User: What is the target, and where does the binder sit on it?

Model: The target is a MazG nucleotide pyrophosphohydrolase domain protein. The site is a helical surface that mixes acidic side chains with aromatic, aliphatic and a few basic ones.

User: The target sequence is: MTAAPPPATNPSPVTLPPPGQDVSLRNVQDLIRSMFGEKDAARGPEATFLWFTEEVGELAGALRGGPKEELALEFADVLAWLATLANIAGVDLEEAVRAKYGGGCPRCGAAVCVCDPAKKP

The starting nanobody is: QVQLVESGGGLVRTGGSLRLSCAASGSIGSKYFAKWYRQAPGLQREWIATISSRGRTLYASSVEGRFTGSRENEETVYLYLNNLEPEDTAVYYCEVELKHTRETYWGQGTQVTVSS

How should I read the results?

Model: All structures and binding effects are model predictions, so experiments might show something different. Numbering is sequential along each chain, with no antibody scheme, and mutations are always in the binder.

User: What does K to W at position 99, in CDR3, do?

Model: K99 lies against target W51 and E55 and forms salt bridges with E55, E58 and D77. Predicted affinity decreases. No reliable binding mode emerges, probably because a bulky neutral ring cannot satisfy this acidic cluster.

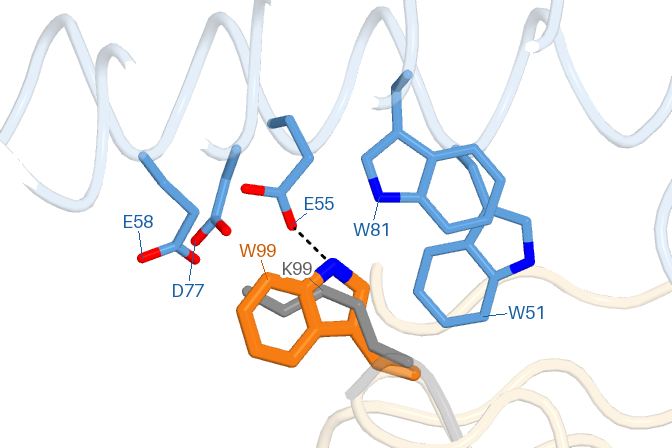
K to W at position 99 near target W51, E55, E58 and D77, with the old side chain gray, the new one orange and target residues blue. Only one of the repeated predictions is pictured each time, with dashes for its possible hydrogen bonds; the text goes by what most predictions agree on, which may be fewer bonds.

User: And S to L at position 52 with E to D at position 103?

Model: S52 in CDR2 hydrogen-bonds to target E54, and E103 in CDR3 pairs with target K39. The variant is expected to enhance affinity and becomes the working design. L52 rests on target L50, D103 keeps the salt bridge, and binder E97 gains a hydrogen bond to target W51. Added hydrophobic contact may help, though neither mutation is tested alone.

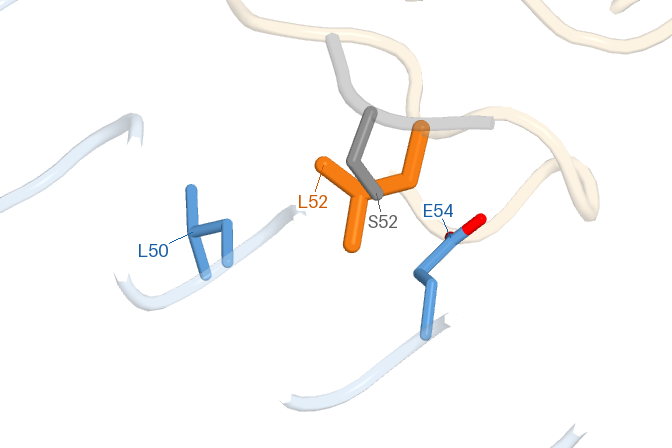
S to L at position 52, beside target L50 and E54.

User: What about Y to F at position 32 with L to D at position 98?

Model: Y32 in CDR1 and L98 in CDR3 only graze target W51. The calculation disfavors this pair. F32 stays marginal, D98 makes no lasting contact, and binder E97 loses its hydrogen bond to W51. The new charge may unsettle CDR3.

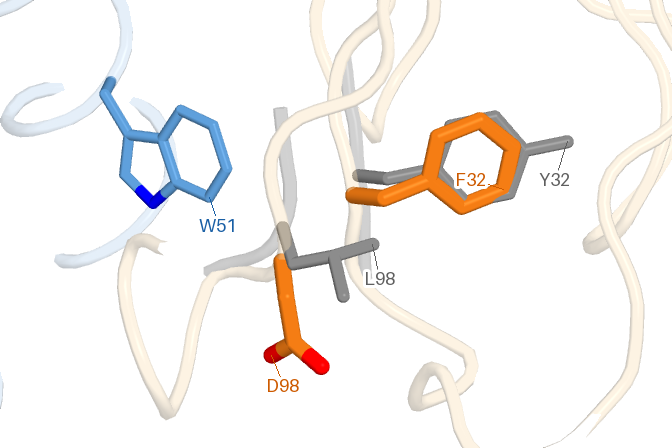
Y to F at position 32 and L to D at position 98, with target W51.

User: F to W at position 33 with R to W at position 102?

Model: F33 in CDR1 touches target L50, W51 and E54. R102 in CDR3 lies against target F36, K39 and W81, pairs with D40 and hydrogen-bonds to T84. This is expected to be a much weaker binder. It cannot be placed reliably, and either larger ring might crowd the interface.

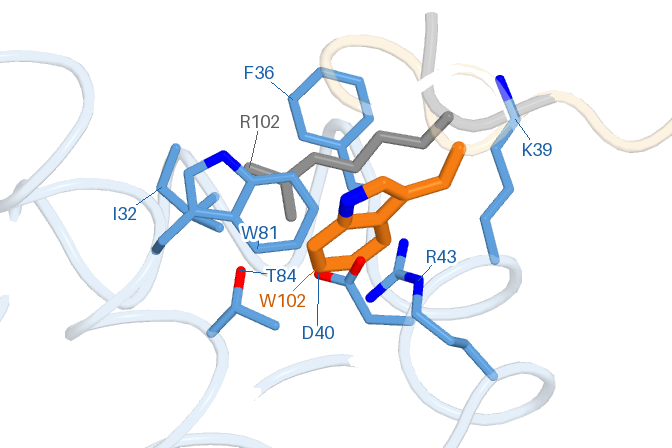
R to W at position 102, overlaid on the earlier pose, with target F36, D40, W81 and T84.

User: What about just R to K at position 102?

Model: R102 links target D40 and T84 beside the aromatic F36 and W81. Predicted affinity decreases sharply, and the binding mode becomes uncertain. Positive charge alone seems insufficient: lysine lacks arginine's flat guanidinium group, which can lie against rings while donating hydrogen bonds in several directions.

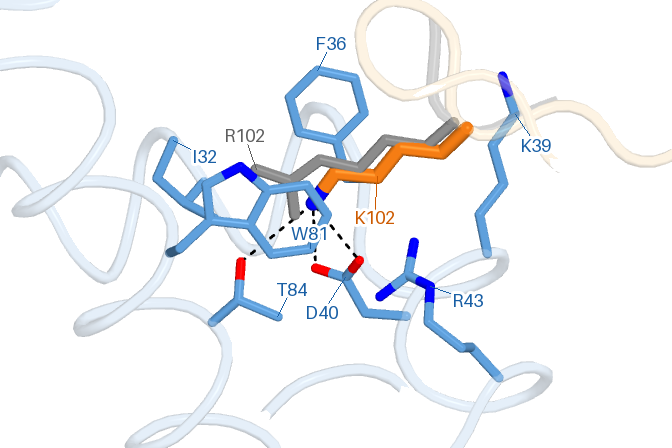
R to K at position 102, among target F36, D40, W81 and T84.

User: L to W at position 52 with R to L at position 102?

Model: L52 touches target L50, while R102 occupies the pocket around target D40. The variant is strongly disfavored by the calculation, with no dependable complex. Leucine cannot supply arginine's polar bonds, although the bulk of W52 may also matter.

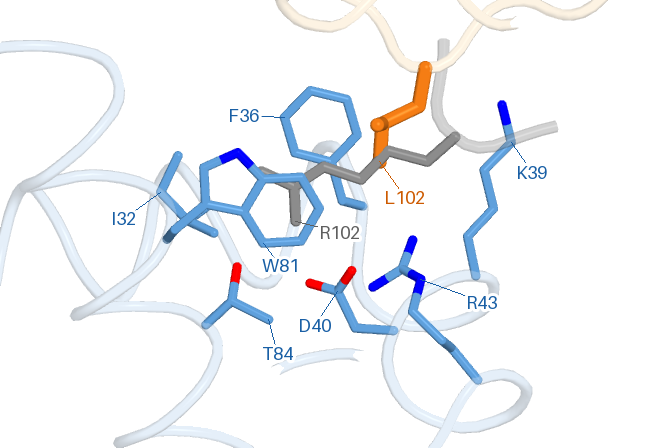
R to L at position 102, with target F36, D40, W81 and T84.

User: F to A at position 33 with R to L at position 54?

Model: F33 covers target L50, W51 and E54, and R54 in CDR2 lies along target E54 and E58. These mutations are expected to reduce affinity greatly. The binder's placement is unresolved; a cavity at 33 or lost charge near the glutamates could be responsible.

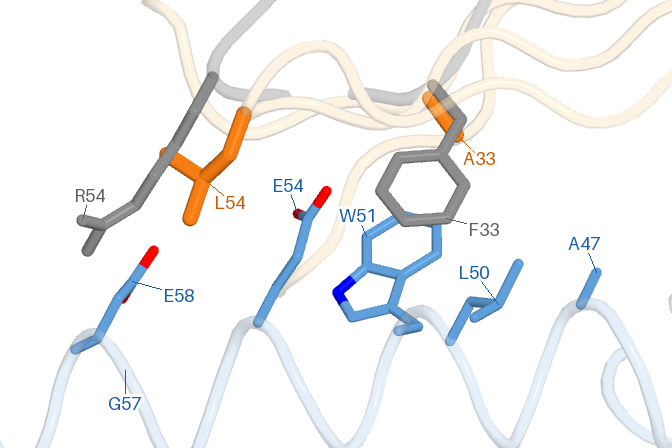
F to A at position 33 and R to L at position 54, near target L50, W51, E54 and E58.

User: K to M at position 31 with R to G at position 102?

Model: K31 in CDR1 forms a salt bridge with target E58, as R102 does with target D40. Predicted affinity decreases steeply, and no convincing complex forms. Glycine presumably leaves the arginine's pocket empty, but the effect of M31 cannot be separated.

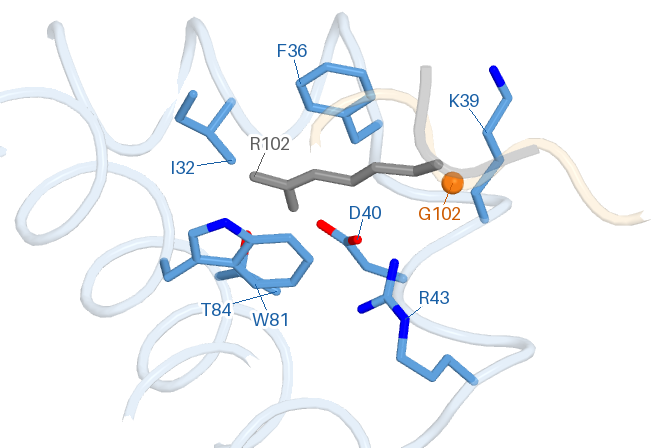
R to G at position 102, overlaid on the earlier pose, with target F36, D40 and W81.

User: How about S to Y at position 53?

Model: S53 in CDR2 hydrogen-bonds to target E54 through both backbone and side chain. The calculation favors this mutation, so it joins the working design. Y53 keeps the backbone bond, lies against target W51, E54 and E58, and hydrogen-bonds to E55. Tyrosine probably fills space that serine cannot reach while still offering a hydroxyl.

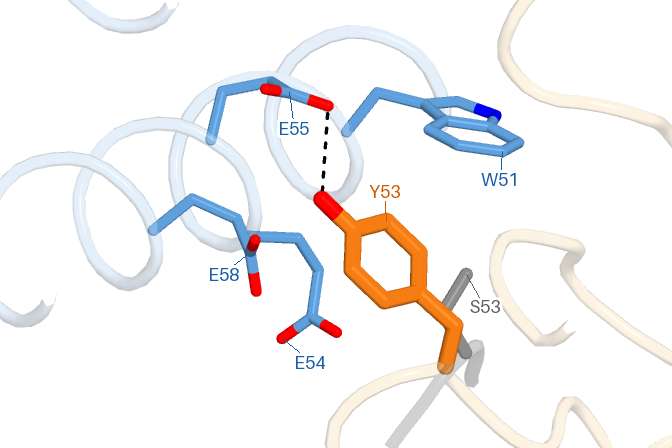
S to Y at position 53, with target W51, E54, E55 and E58.

User: And Y to I at position 53?

Model: Y53 spans target W51, E54 and E58 and bonds to E54 and E55. The variant is expected to be a weaker binder. I53 still touches W51 and E54, but the hydrogen bonds disappear, as does binder R54's salt bridge to E58. A short, branched hydrocarbon seems ill suited to this polar patch.

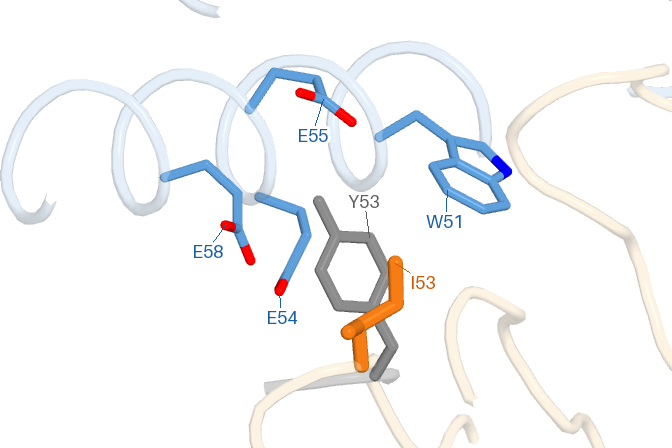
Y to I at position 53, with target W51, E54, E55 and E58.

User: What does R to W at position 102 do alone?

Model: R102 still contacts target F36, K39, D40, W81 and T84. Predicted affinity decreases greatly, leaving no trustworthy arrangement. An aromatic ring apparently cannot replace arginine's charge and shape, even among aromatic neighbors.

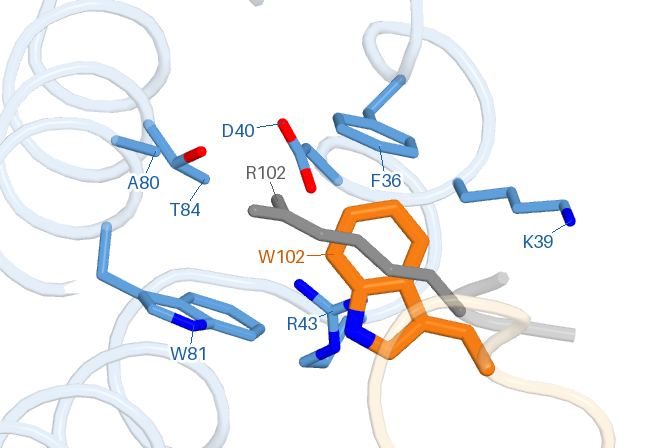
R to W at position 102, among target F36, D40, A80, W81 and T84.

User: F to Q at position 33 with L to H at position 58?

Model: F33 touches target L50, W51 and E54, and L58 in CDR2 touches L50. Predicted affinity increases, and both mutations enter the working design. Q33 stays against W51 and hydrogen-bonds to it and E54. Binder H58 and T50 contact target L50, although binder K31 loses its salt bridge. The amide may suit this partly polar spot, but the gain belongs to the pair.

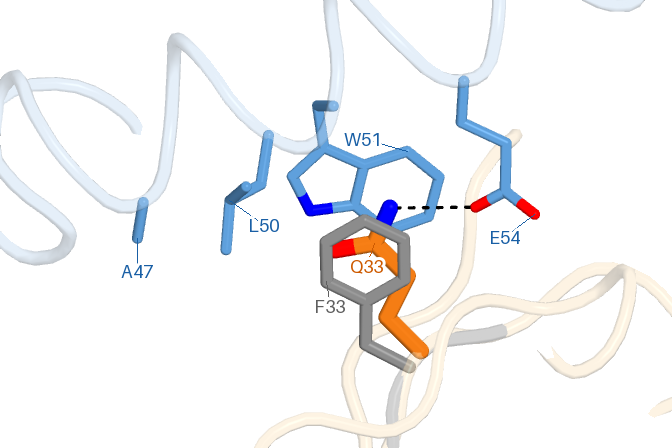
F to Q at position 33, with target A47, L50, W51 and E54.

User: Y to L at position 32?

Model: Y32 only brushes target W51. The mutation is expected to reduce affinity. L32 is equally peripheral; binder Y53 loses its packing against target E55, while binder K31 regains target E58. These shifts do not clearly explain the result.

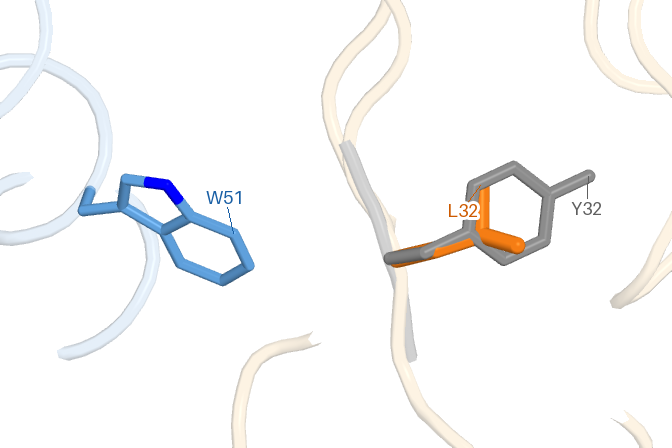
Y to L at position 32, beside target W51.

User: What about Y back to S at position 53?

Model: Y53 contacts target W51, E54, E55 and E58. The reversal is disfavored by the calculation. S53 bonds only to E54, and binder L52 loses contact with that residue, supporting the idea that tyrosine's reach matters.

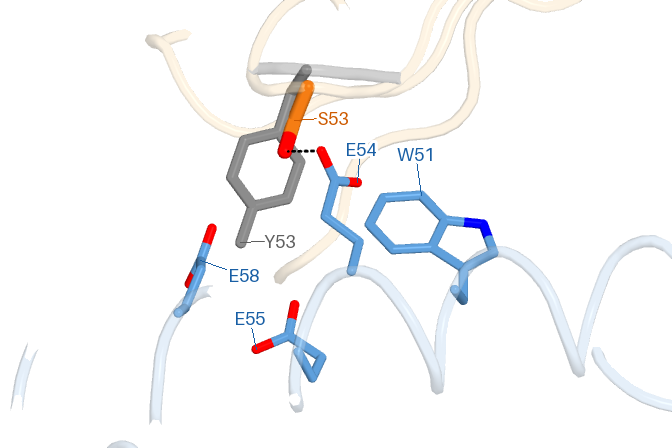
Y to S at position 53, with target W51, E54, E55 and E58.

User: K to H at position 99?

Model: K99 rests on target W51 and forms salt bridges with E55 and D77. A far weaker binder is expected. H99 touches target W51 and W81 and hydrogen-bonds to W81, but loses the salt bridges. Histidine is shorter and mostly neutral, so it probably serves these carboxylates poorly.

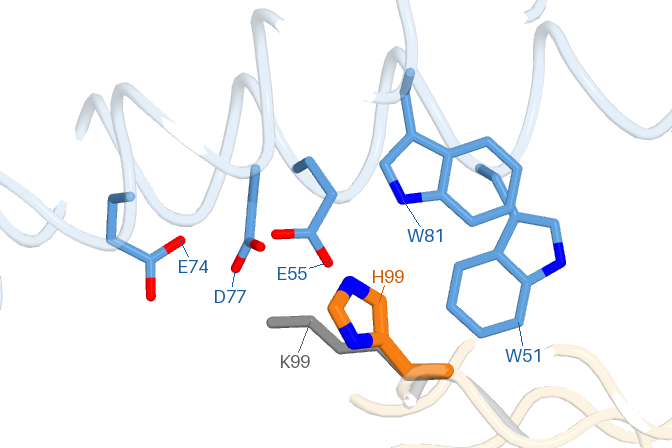
K to H at position 99, with target W51, E55, D77 and W81.

User: Q to E at position 33 with E to Y at position 97?

Model: Q33 hydrogen-bonds to target W51 and E54, while E97 in CDR3 pairs with target R43 and bonds to W51. The calculation strongly disfavors the variant and finds no reliable placement. E33 may repel E54, and Y97 cannot form the salt bridge; either could contribute.

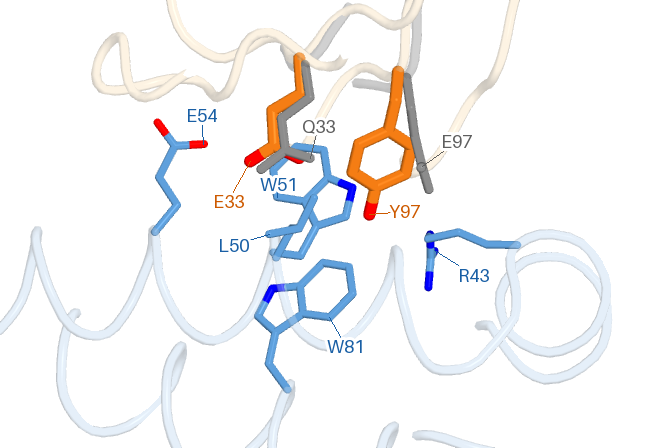
Q to E at position 33 and E to Y at position 97, overlaid on the earlier pose, with target R43, W51 and E54.

User: Y to W at position 32 with Y to F at position 53?

Model: Y32 skims target W51, and Y53 hydrogen-bonds to target E55 while covering its neighbors. Predicted affinity decreases. W32 remains marginal, and F53 keeps most ring contacts but loses E55. The missing hydroxyl is a plausible cause, though W32 may share responsibility.

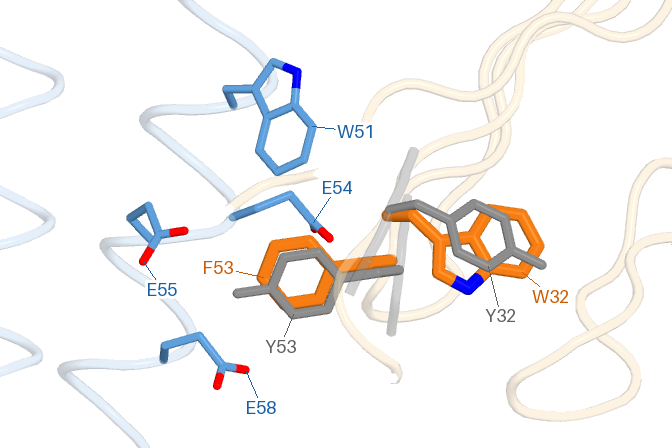
Y to W at position 32 and Y to F at position 53, with target W51, E54, E55 and E58.

User: K to N at position 31 with T to G at position 101?

Model: K31 now scarcely reaches target E58, and the backbone of T101 in CDR3 hydrogen-bonds to target K39. The pair is expected to reduce affinity severely, and the complex becomes uncertain. Glycine could make that backbone bond too, so the contacts explain little; it may loosen the loop.

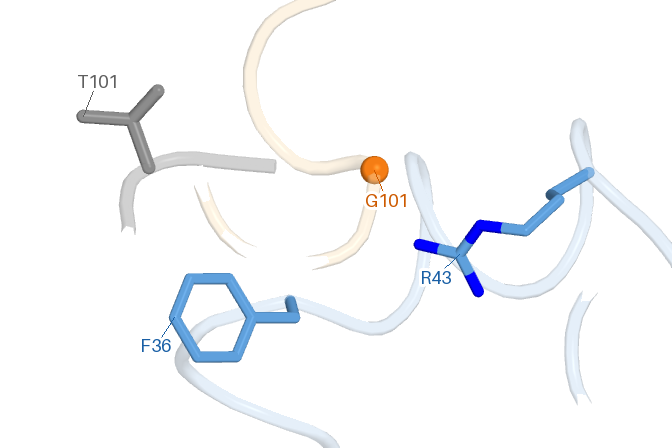
T to G at position 101, overlaid on the earlier pose, with target F36 and R43.

User: Y to R at position 53?

Model: Y53 lies across target W51, E54, E55 and E58. This variant is expected to be a weaker binder. R53 keeps the backbone bond to E54 and forms a salt bridge with E58, but loses W51 and E55. The added charge apparently does not compensate.

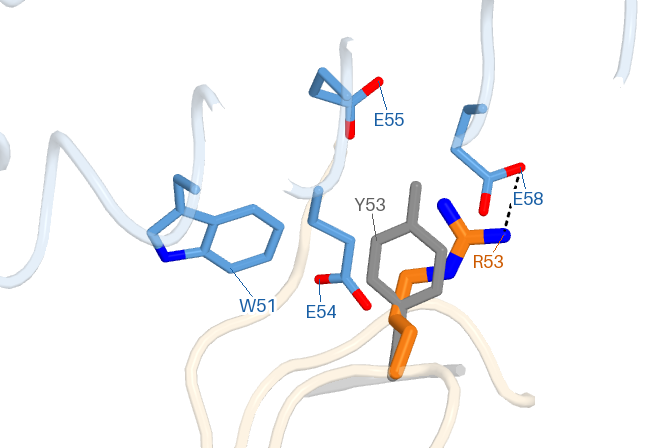
Y to R at position 53, with target W51, E54, E55 and E58.

User: Which design is best overall?

Model: It is the working design carrying F to Q at position 33, S to L at 52, S to Y at 53, L to H at 58 and E to D at 103. It is expected to be a much stronger binder than the start, with a confidently predicted interface.

Its sequence is: QVQLVESGGGLVRTGGSLRLSCAASGSIGSKYQAKWYRQAPGLQREWIATILYRGRTHYASSVEGRFTGSRENEETVYLYLNNLEPEDTAVYYCEVELKHTRDTYWGQGTQVTVSS

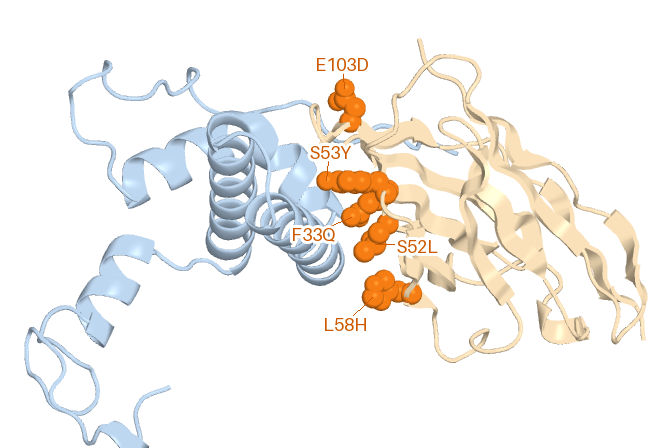
The final complex, with the target pale blue, the binder pale orange and side chains that differ from the start as orange spheres.

User: What does this target want from a binder?

Model: In CDR3, the predictions favor arginine specifically at 102, reaching target D40 and T84 between F36 and W81, and lysine at 99 for target E55 and D77. Binder E97 and D103 complement target R43 and K39, although neither is tested alone.

In CDR2, they favor tyrosine at 53, with a ring for target W51 and a hydroxyl for E55, over serine, isoleucine or arginine. Paired mutations support leucine at 52, histidine at 58 and a neutral amide at 33 in CDR1, while binder R54 supplies a positive charge beside target E58.

The predictions argue against replacing binder R102, even with lysine, or putting rings at 99. They also suggest caution about acid facing target E54, glycine in CDR3, and changes to binder Y32, which seems to matter despite making little contact.